Side-chain replacements in a nanobody designed against a bacterial flavodoxin-like protein

Target, a flavodoxin-like domain-containing protein: MKTAVIYYSRTGHSKRIAQAIGESLGVEPMNIKQKPKLSDVDLLFVVGGIYGGKSSPDLQSYMINVKNDQVNKAALVTSCMSKNTKQNEIRIVMKLNGIDVAEEEFICQGNFLFFGKGHPSDEDVNNAVAFANRMLAKQSMS

Starting nanobody (the binder): EVQLVESGGGVVQPGGSLRLSCVASRIIFRIDHIAWYRQTPGNQRDWLATITDSGRTYYADSVKGRFTVSRDNAKNTVYLQMNSLRPEDTALYYCRDPRSDYWGQGTLVTVSS

In silico complex, binder last:
Amino acid sequence: MKTAVIYYSRTGHSKRIAQAIGESLGVEPMNIKQKPKLSDVDLLFVVGGIYGGKSSPDLQSYMINVKNDQVNKAALVTSCMSKNTKQNEIRIVMKLNGIDVAEEEFICQGNFLFFGKGHPSDEDVNNAVAFANRMLAKQSMS
Amino acid sequence: EVQLVESGGGVVQPGGSLRLSCVASRIIFRIDHIAWYRQTPGNQRDWLATITDSGRTYYADSVKGRFTVSRDNAKNTVYLQMNSLRPEDTALYYCRDPRSDYWGQGTLVTVSS
């Protein structure tokens, strides 16, 4: 079972979440800006934020080139300042590329009172780690 | 990959405490990251807690404040201290390196009056 963590982070929120997930799973998170190559990944965590209602164009462009012979299954971890925002564009692109994307998506609840400058709370980070560990346990059993 | 052995399970009353141990089956292997899981009959394994090789800890909400994971590097052992036990904590408990596919036999914890 090979796991990987990738992230795109404009403000550091997604980076902090990706680092905690990677630390808990014993893997080094990879910034998509460095154009990492993925191979033989059984479970990929995609950590990204929502900007202006959409996933970043950089993350969308990276994910277009990730195919199902590189990644078997993926789970989305969304860092955002408001509730109920998801990485819909990323999900669509990955499904079109034949990757099995988990229906459950982690959405950071956030301290939404921090207008224009949110950092994920320690609770948000721990909940993201719990999500990642739950998804890994499901994959290891199937 | 390192094979791990769980121990310390038993029968306790509600409100009681129990300490589980996780060790490598061969003494020459160093334990790295360790995660604890539990399983009730007919259900999937639930993640409970993780301790990293550096000692950083993470907890599931269901056990936060009641369970504490720790490590003793001199004994190459990870512990799960379980306090304020409830009947719903009755389960088979496993420790696992999250990078490994290995699952041990587990150790049974029964919480009943």

The site spans two helical stretches of the target, one from Ala20 to Leu25, followed by the loop residue Gly26, and the other from Glu123 to Met141. Residues are numbered sequentially along each chain, without an antibody numbering scheme. All structures and binding effects here are model predictions, and experiments might show otherwise.

In the starting design, target Glu23 forms a salt bridge with binder Arg56, hydrogen-bonds to Tyr58 and lies against Thr52, all in CDR2. Its backbone hydrogen-bonds to His33 of CDR1. The binder's framework residues Tyr37, Gln44 and Trp47 rest on the second helical stretch, while CDR3 reaches target Met1, Leu25, Gly26 and Ser140. Each trial is compared with the parent sequence, meaning the best design up to that point.

Trial 1 makes the replacement I34M in CDR1, and the variant is predicted to bind worse. Binder Ile34 has no stable contact with the target, and with methionine there the complex has no reliable pose. The contacts do not explain the loss, and the parent sequence stays.

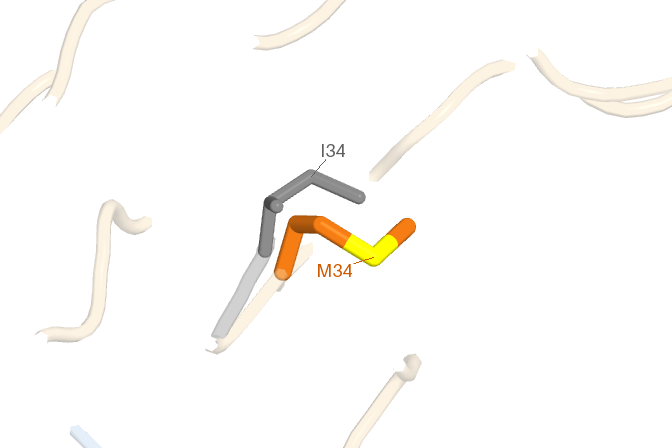
Close-up of I34M, with the old side chain in gray and the new one in orange; target residues, blue in other close-ups, are too distant to appear. The close-ups each come from a single predicted structure, whose polar contacts are dashed; the text counts only contacts that most of the models share.

In trial 2, S100N in CDR3 is predicted to bind better. Neither serine nor asparagine holds a contact with the target, but the pose shifts. Binder Thr50 gains a hydrogen bond to target Ser24, and Tyr58 settles against Ala20. Binder His33 trades its backbone hydrogen bond and its Gly26 contact for packing against Glu23, and Tyr37 leaves target Ala137. The benefit appears to be indirect, perhaps through a better seating of CDR2. This variant becomes the parent sequence.

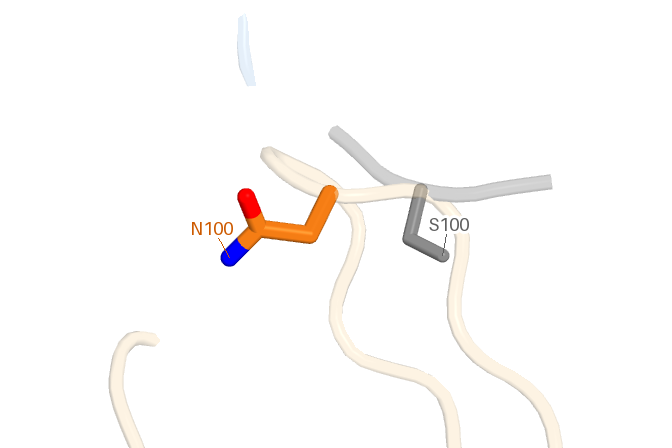
Close-up of S100N, with the old binder laid onto the new pose and no target residue near enough to draw.

Trial 3 introduces F29S in CDR1, which is predicted to bind worse and is not kept. Position 29 makes no lasting target contact with either residue, yet the binder moves. It loses the Thr50 bond to target Ser24, the His33 contact with Glu23 and the Gln44 contact with Met141. In exchange, binder His33 bonds to the Ser24 backbone, Arg56 packs against Glu23 and Tyr37 returns to Ala137. The phenylalanine ring may help hold CDR1 in shape.

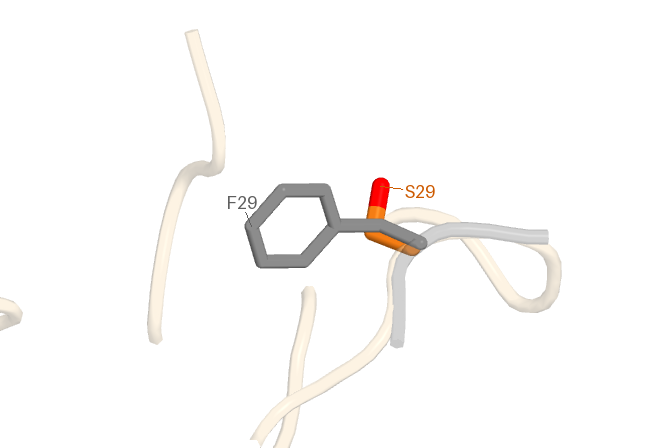
Close-up of F29S, with the old binder laid onto the new pose and no target residue in range.

Trial 4 combines T52R and Y58A in CDR2, and the pair is predicted to bind far worse. In the parent sequence, Thr52 lies against target Glu23, while Tyr58 hydrogen-bonds to that residue and covers Ala20 and Val129. The variant has no dependable pose and is dropped. Alanine lacks both the ring and the hydroxyl, and arginine may be too long for position 52, but their effects cannot be separated.

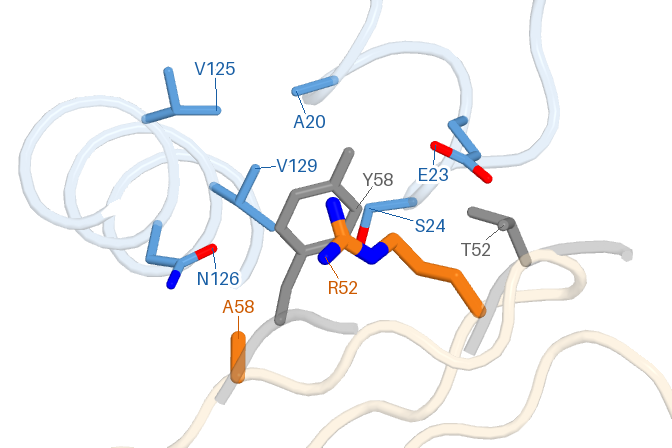
Close-up of Y58A and T52R with target Ala20, Glu23, Ser24, Val125, Asn126 and Val129.

With Y59N in trial 5, the binder is predicted to bind far worse. Tyr59 in CDR2 hydrogen-bonds to target Asn126 through its own backbone, which asparagine could do in principle, yet no convincing pose emerges. The aromatic side chain may support the strand that presents this backbone. Tyr59 stays.

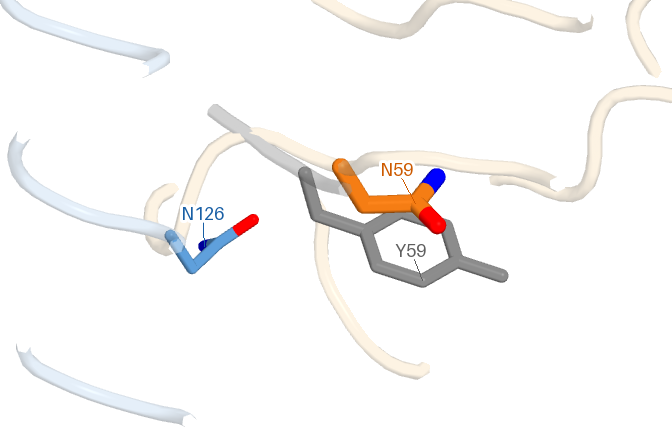
Close-up of Y59N with target Asn126.

Trial 6 pairs R56H in CDR2 with R99K in CDR3, giving a variant that is predicted to bind worse. The salt bridge from Arg56 to target Glu23 disappears, and the shorter, mostly neutral histidine finds no regular partner. Lys99 only grazes target Gly26, against which Arg99 packs. The lost charge pair is the likelier cause, though this trial does not isolate it. Neither replacement is retained.

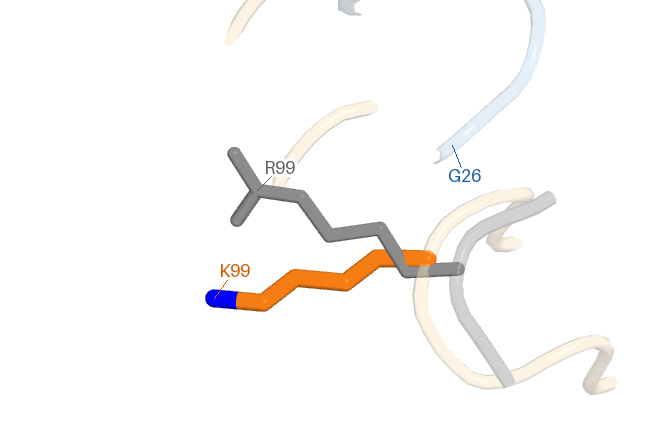
Close-up of R99K with target Gly26.

In trial 7, the replacement Y58F is predicted to bind far worse. The ring still touches target Val129 and now lies on Ser24, but it loses Ala20 and, without a hydroxyl, the hydrogen bond to Glu23. The pose shifts, breaking the contacts of binder Thr50 and Pro98 with target Ser24, while His33 and Tyr37 resume their starting contacts. The tyrosine hydroxyl thus seems to fix the position of CDR2, and Tyr58 is kept.

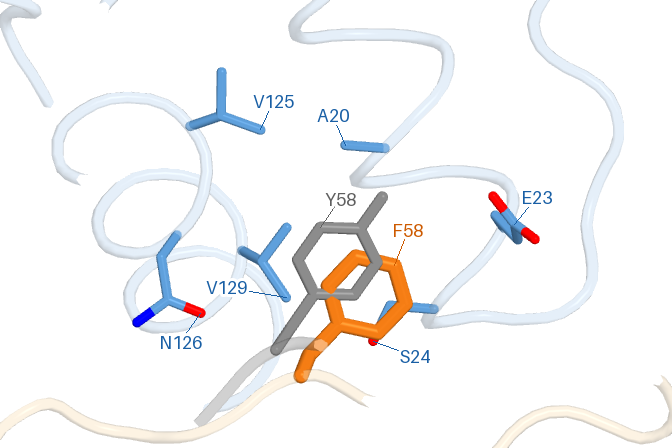
Close-up of Y58F with target Ala20, Glu23, Ser24, Val125, Asn126 and Val129.

Trial 8 tests R56K alone, and it is predicted to bind far worse. The parent's salt bridge to target Glu23 gives way to a complex with no trustworthy pose. Since lysine keeps the positive charge, the site probably also depends on arginine's reach and its flat guanidinium group, which pairs well with a carboxylate. The parent sequence is unchanged.

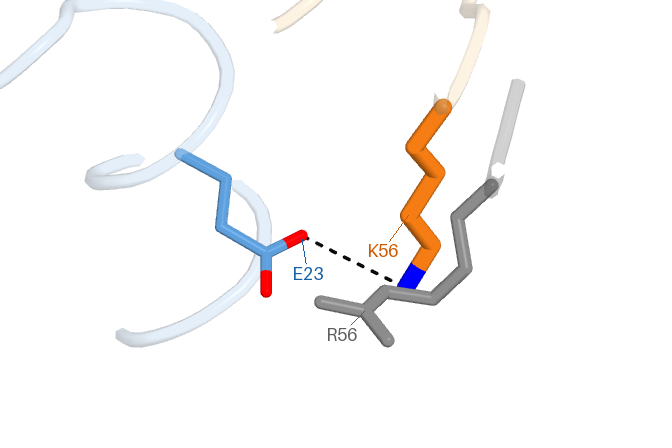
Close-up of R56K with target Glu23.

Trial 9 makes H33N and I34M together in CDR1, and the result is predicted to bind better. Where His33 packs against target Glu23, Asn33 hydrogen-bonds to its backbone, a role suited to a small amide. Met34, like Ile34, stays out of steady contact. Binder Gln44 gains a hydrogen bond to the backbone of target Ala137, while Pro98 and Arg99 loosen from Gly26. The new bond, together with the poor showing of I34M in trial 1, points toward Asn33. However, that trial has a different parent and H33N is not tested alone, so the gain belongs to the pair. Both enter the parent sequence.

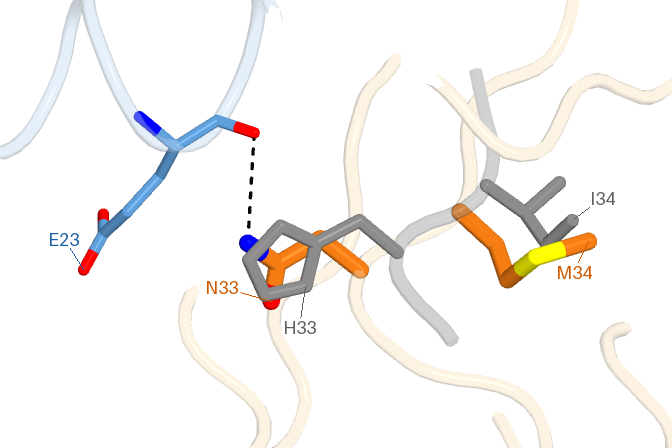
Close-up of H33N and I34M with target Glu23.

The CDR2 replacements T50K and Y58L, in trial 10, are predicted to bind far worse and are discarded. Thr50 both touches and hydrogen-bonds to target Ser24, and Tyr58 links Glu23, Ala20 and Val129; the variant yields no reliable pose. Lysine may crowd Ser24, and leucine cannot bond to Glu23, so either could be responsible.

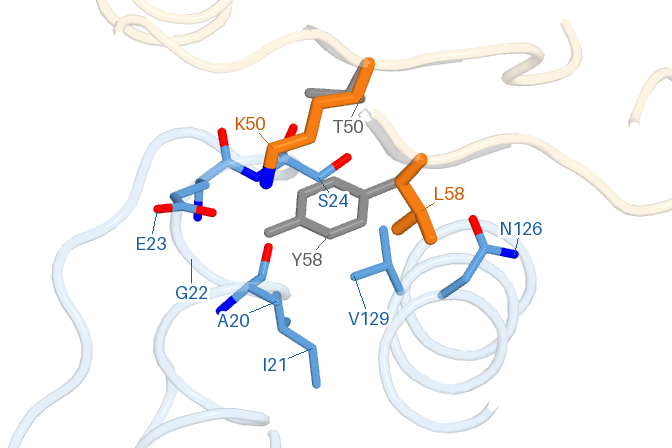
Close-up of Y58L and T50K, laid onto the earlier design's pose, with target Ala20, Ile21, Gly22, Glu23, Ser24, Asn126 and Val129.

Trial 11 introduces N33Y, which is predicted to bind far worse. The amide that bonds to the backbone of target Glu23 is gone, and no credible pose remains. Tyrosine is plausibly too long to sit so near the target's main chain, and Asn33 stays.

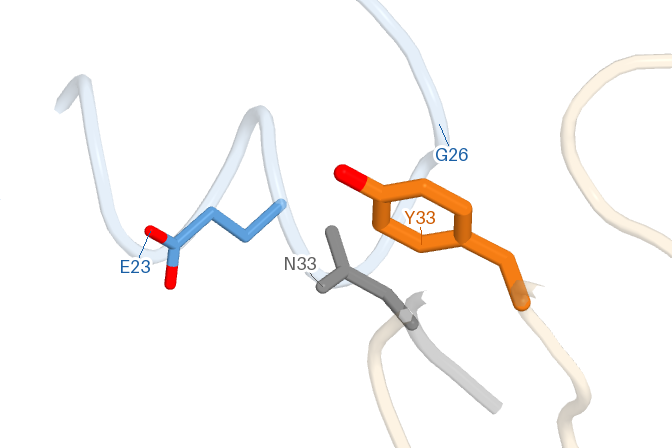
Close-up of N33Y with target Glu23 and Gly26.

In trial 12, N33W is predicted to bind far worse and is set aside. The parent's bond to the target Glu23 backbone again gives way to an unresolved pose. Since histidine and asparagine can both be accommodated here, the two larger aromatics suggest a size limit.

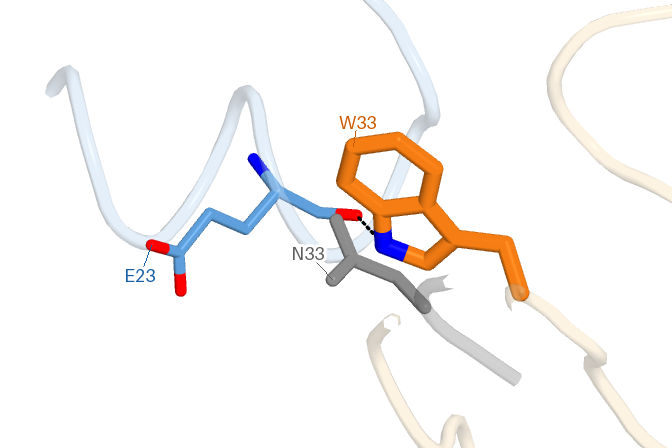
Close-up of N33W with target Glu23.

Trial 13 combines R56K with R99T, and this variant is predicted to bind worse. Lys56 makes no salt bridge to target Glu23 and instead lies near target Arg16, where like charges would repel. Thr99 merely brushes target Gly26, as Arg99 does in this parent. The contacts implicate position 56, consistent with trial 8, although the smaller loss here is unexplained. The parent sequence stands.

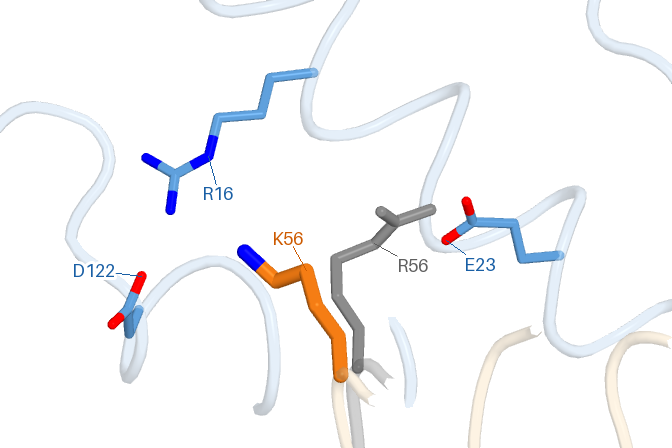
Close-up of R56K with target Arg16, Glu23 and Asp122.

F29S and N33H, made together in trial 14, are predicted to bind far worse. Position 29 remains away from the target, while His33 bonds to the backbone of target Ser24 in place of Glu23. In the shifted pose, binder Thr50 loses its bond to Ser24 and Gln44 leaves Ala137. New packing of Tyr37 on target Ala137, Pro98 on Leu25 and Arg99 on Gly26 apparently does not compensate. The shift resembles that in trial 3, so the reversal at position 33 cannot take sole blame. Neither replacement is adopted.

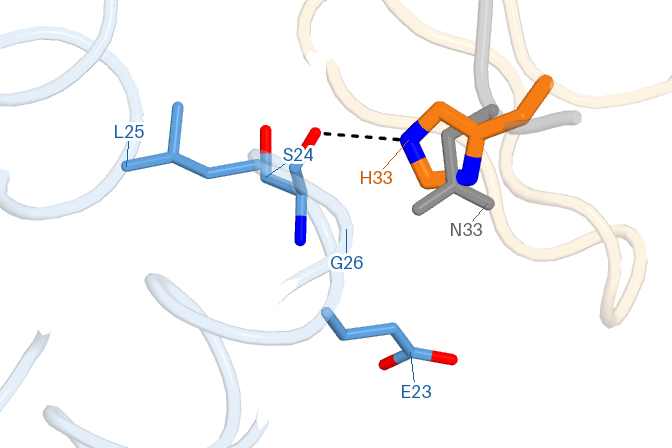
Close-up of N33H, with the old binder laid onto the new pose, showing target Glu23, Ser24, Leu25 and Gly26.

Trial 15 pairs T50H with R99Q, a combination predicted to bind far worse. No dependable pose is found, and the variant is dropped. Thr50 fits closely against target Ser24 whereas Arg99 scarcely reaches Gly26, so bulk at position 50 is the more plausible cause, though it is not isolated.

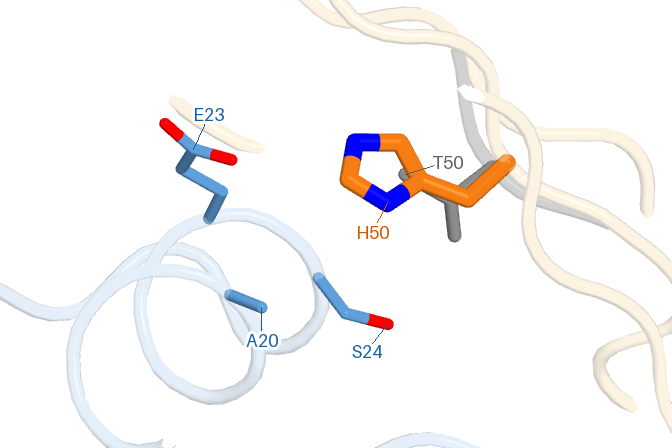
Close-up of T50H with target Ala20, Glu23 and Ser24.

In trial 16, R56E is predicted to bind far worse. It puts a negative charge in place of the salt-bridge partner of target Glu23, and the complex has no convincing pose. Repulsion between the carboxylates is a reasonable explanation, and Arg56 is retained.

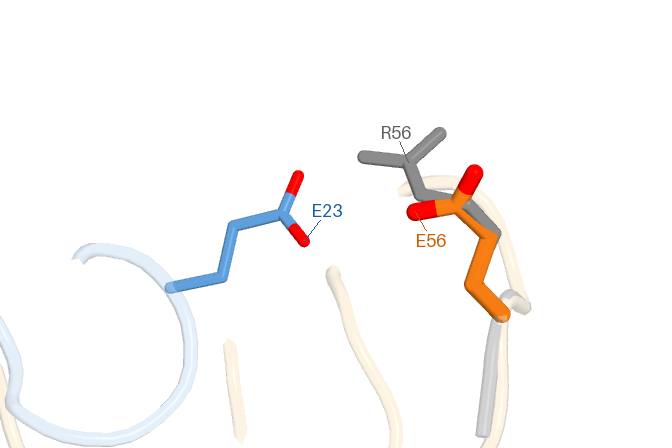
Close-up of R56E, laid onto the earlier design's pose, with target Glu23.

The best design is that of trial 9, carrying H33N, I34M and S100N. It is predicted to bind far better than the starting nanobody, and its modelled interface is moderately confident.

Final sequence: EVQLVESGGGVVQPGGSLRLSCVASRIIFRIDNMAWYRQTPGNQRDWLATITDSGRTYYADSVKGRFTVSRDNAKNTVYLQMNSLRPEDTALYYCRDPRNDYWGQGTLVTVSS

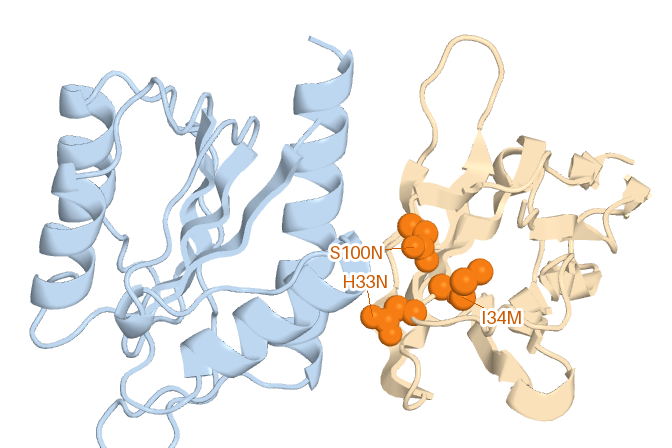
The whole final complex, with the target in pale blue, the binder in pale orange and the side chains that differ from the start as orange spheres.

Against this target, the predictions favor a binder that surrounds Glu23 with well-matched partners: arginine at position 56 for the salt bridge, tyrosine at 58 to bond to it while covering Ala20 and Val129, and a small amide at 33 for its backbone. They also favor compact threonines at 50 and 52, although these are only varied alongside other positions. The bond from Thr50 to target Ser24 appears with the first improvement and is lost in each of the unfavorable pose shifts.

Along the second helical stretch, the favored design rests Trp47 on target Val129, Ala130 and Asn133, and Gln44 on Ala137 and Met141. It also bonds the Tyr59 backbone to target Asn126 and Lys64 to Asn127; of these binder positions, only 59 is tested. Away from direct contact, the predictions favor Phe29 and Asn100, with Met34 supported only in company with Asn33. They disfavor large aromatics at 33, asparagine at 59 and, probably, longer or bulkier residues at 50. Even the conservative replacements R56K and Y58F are predicted to weaken binding, which suggests that Glu23 needs the right geometry and hydrogen-bonding groups as well as an opposite charge.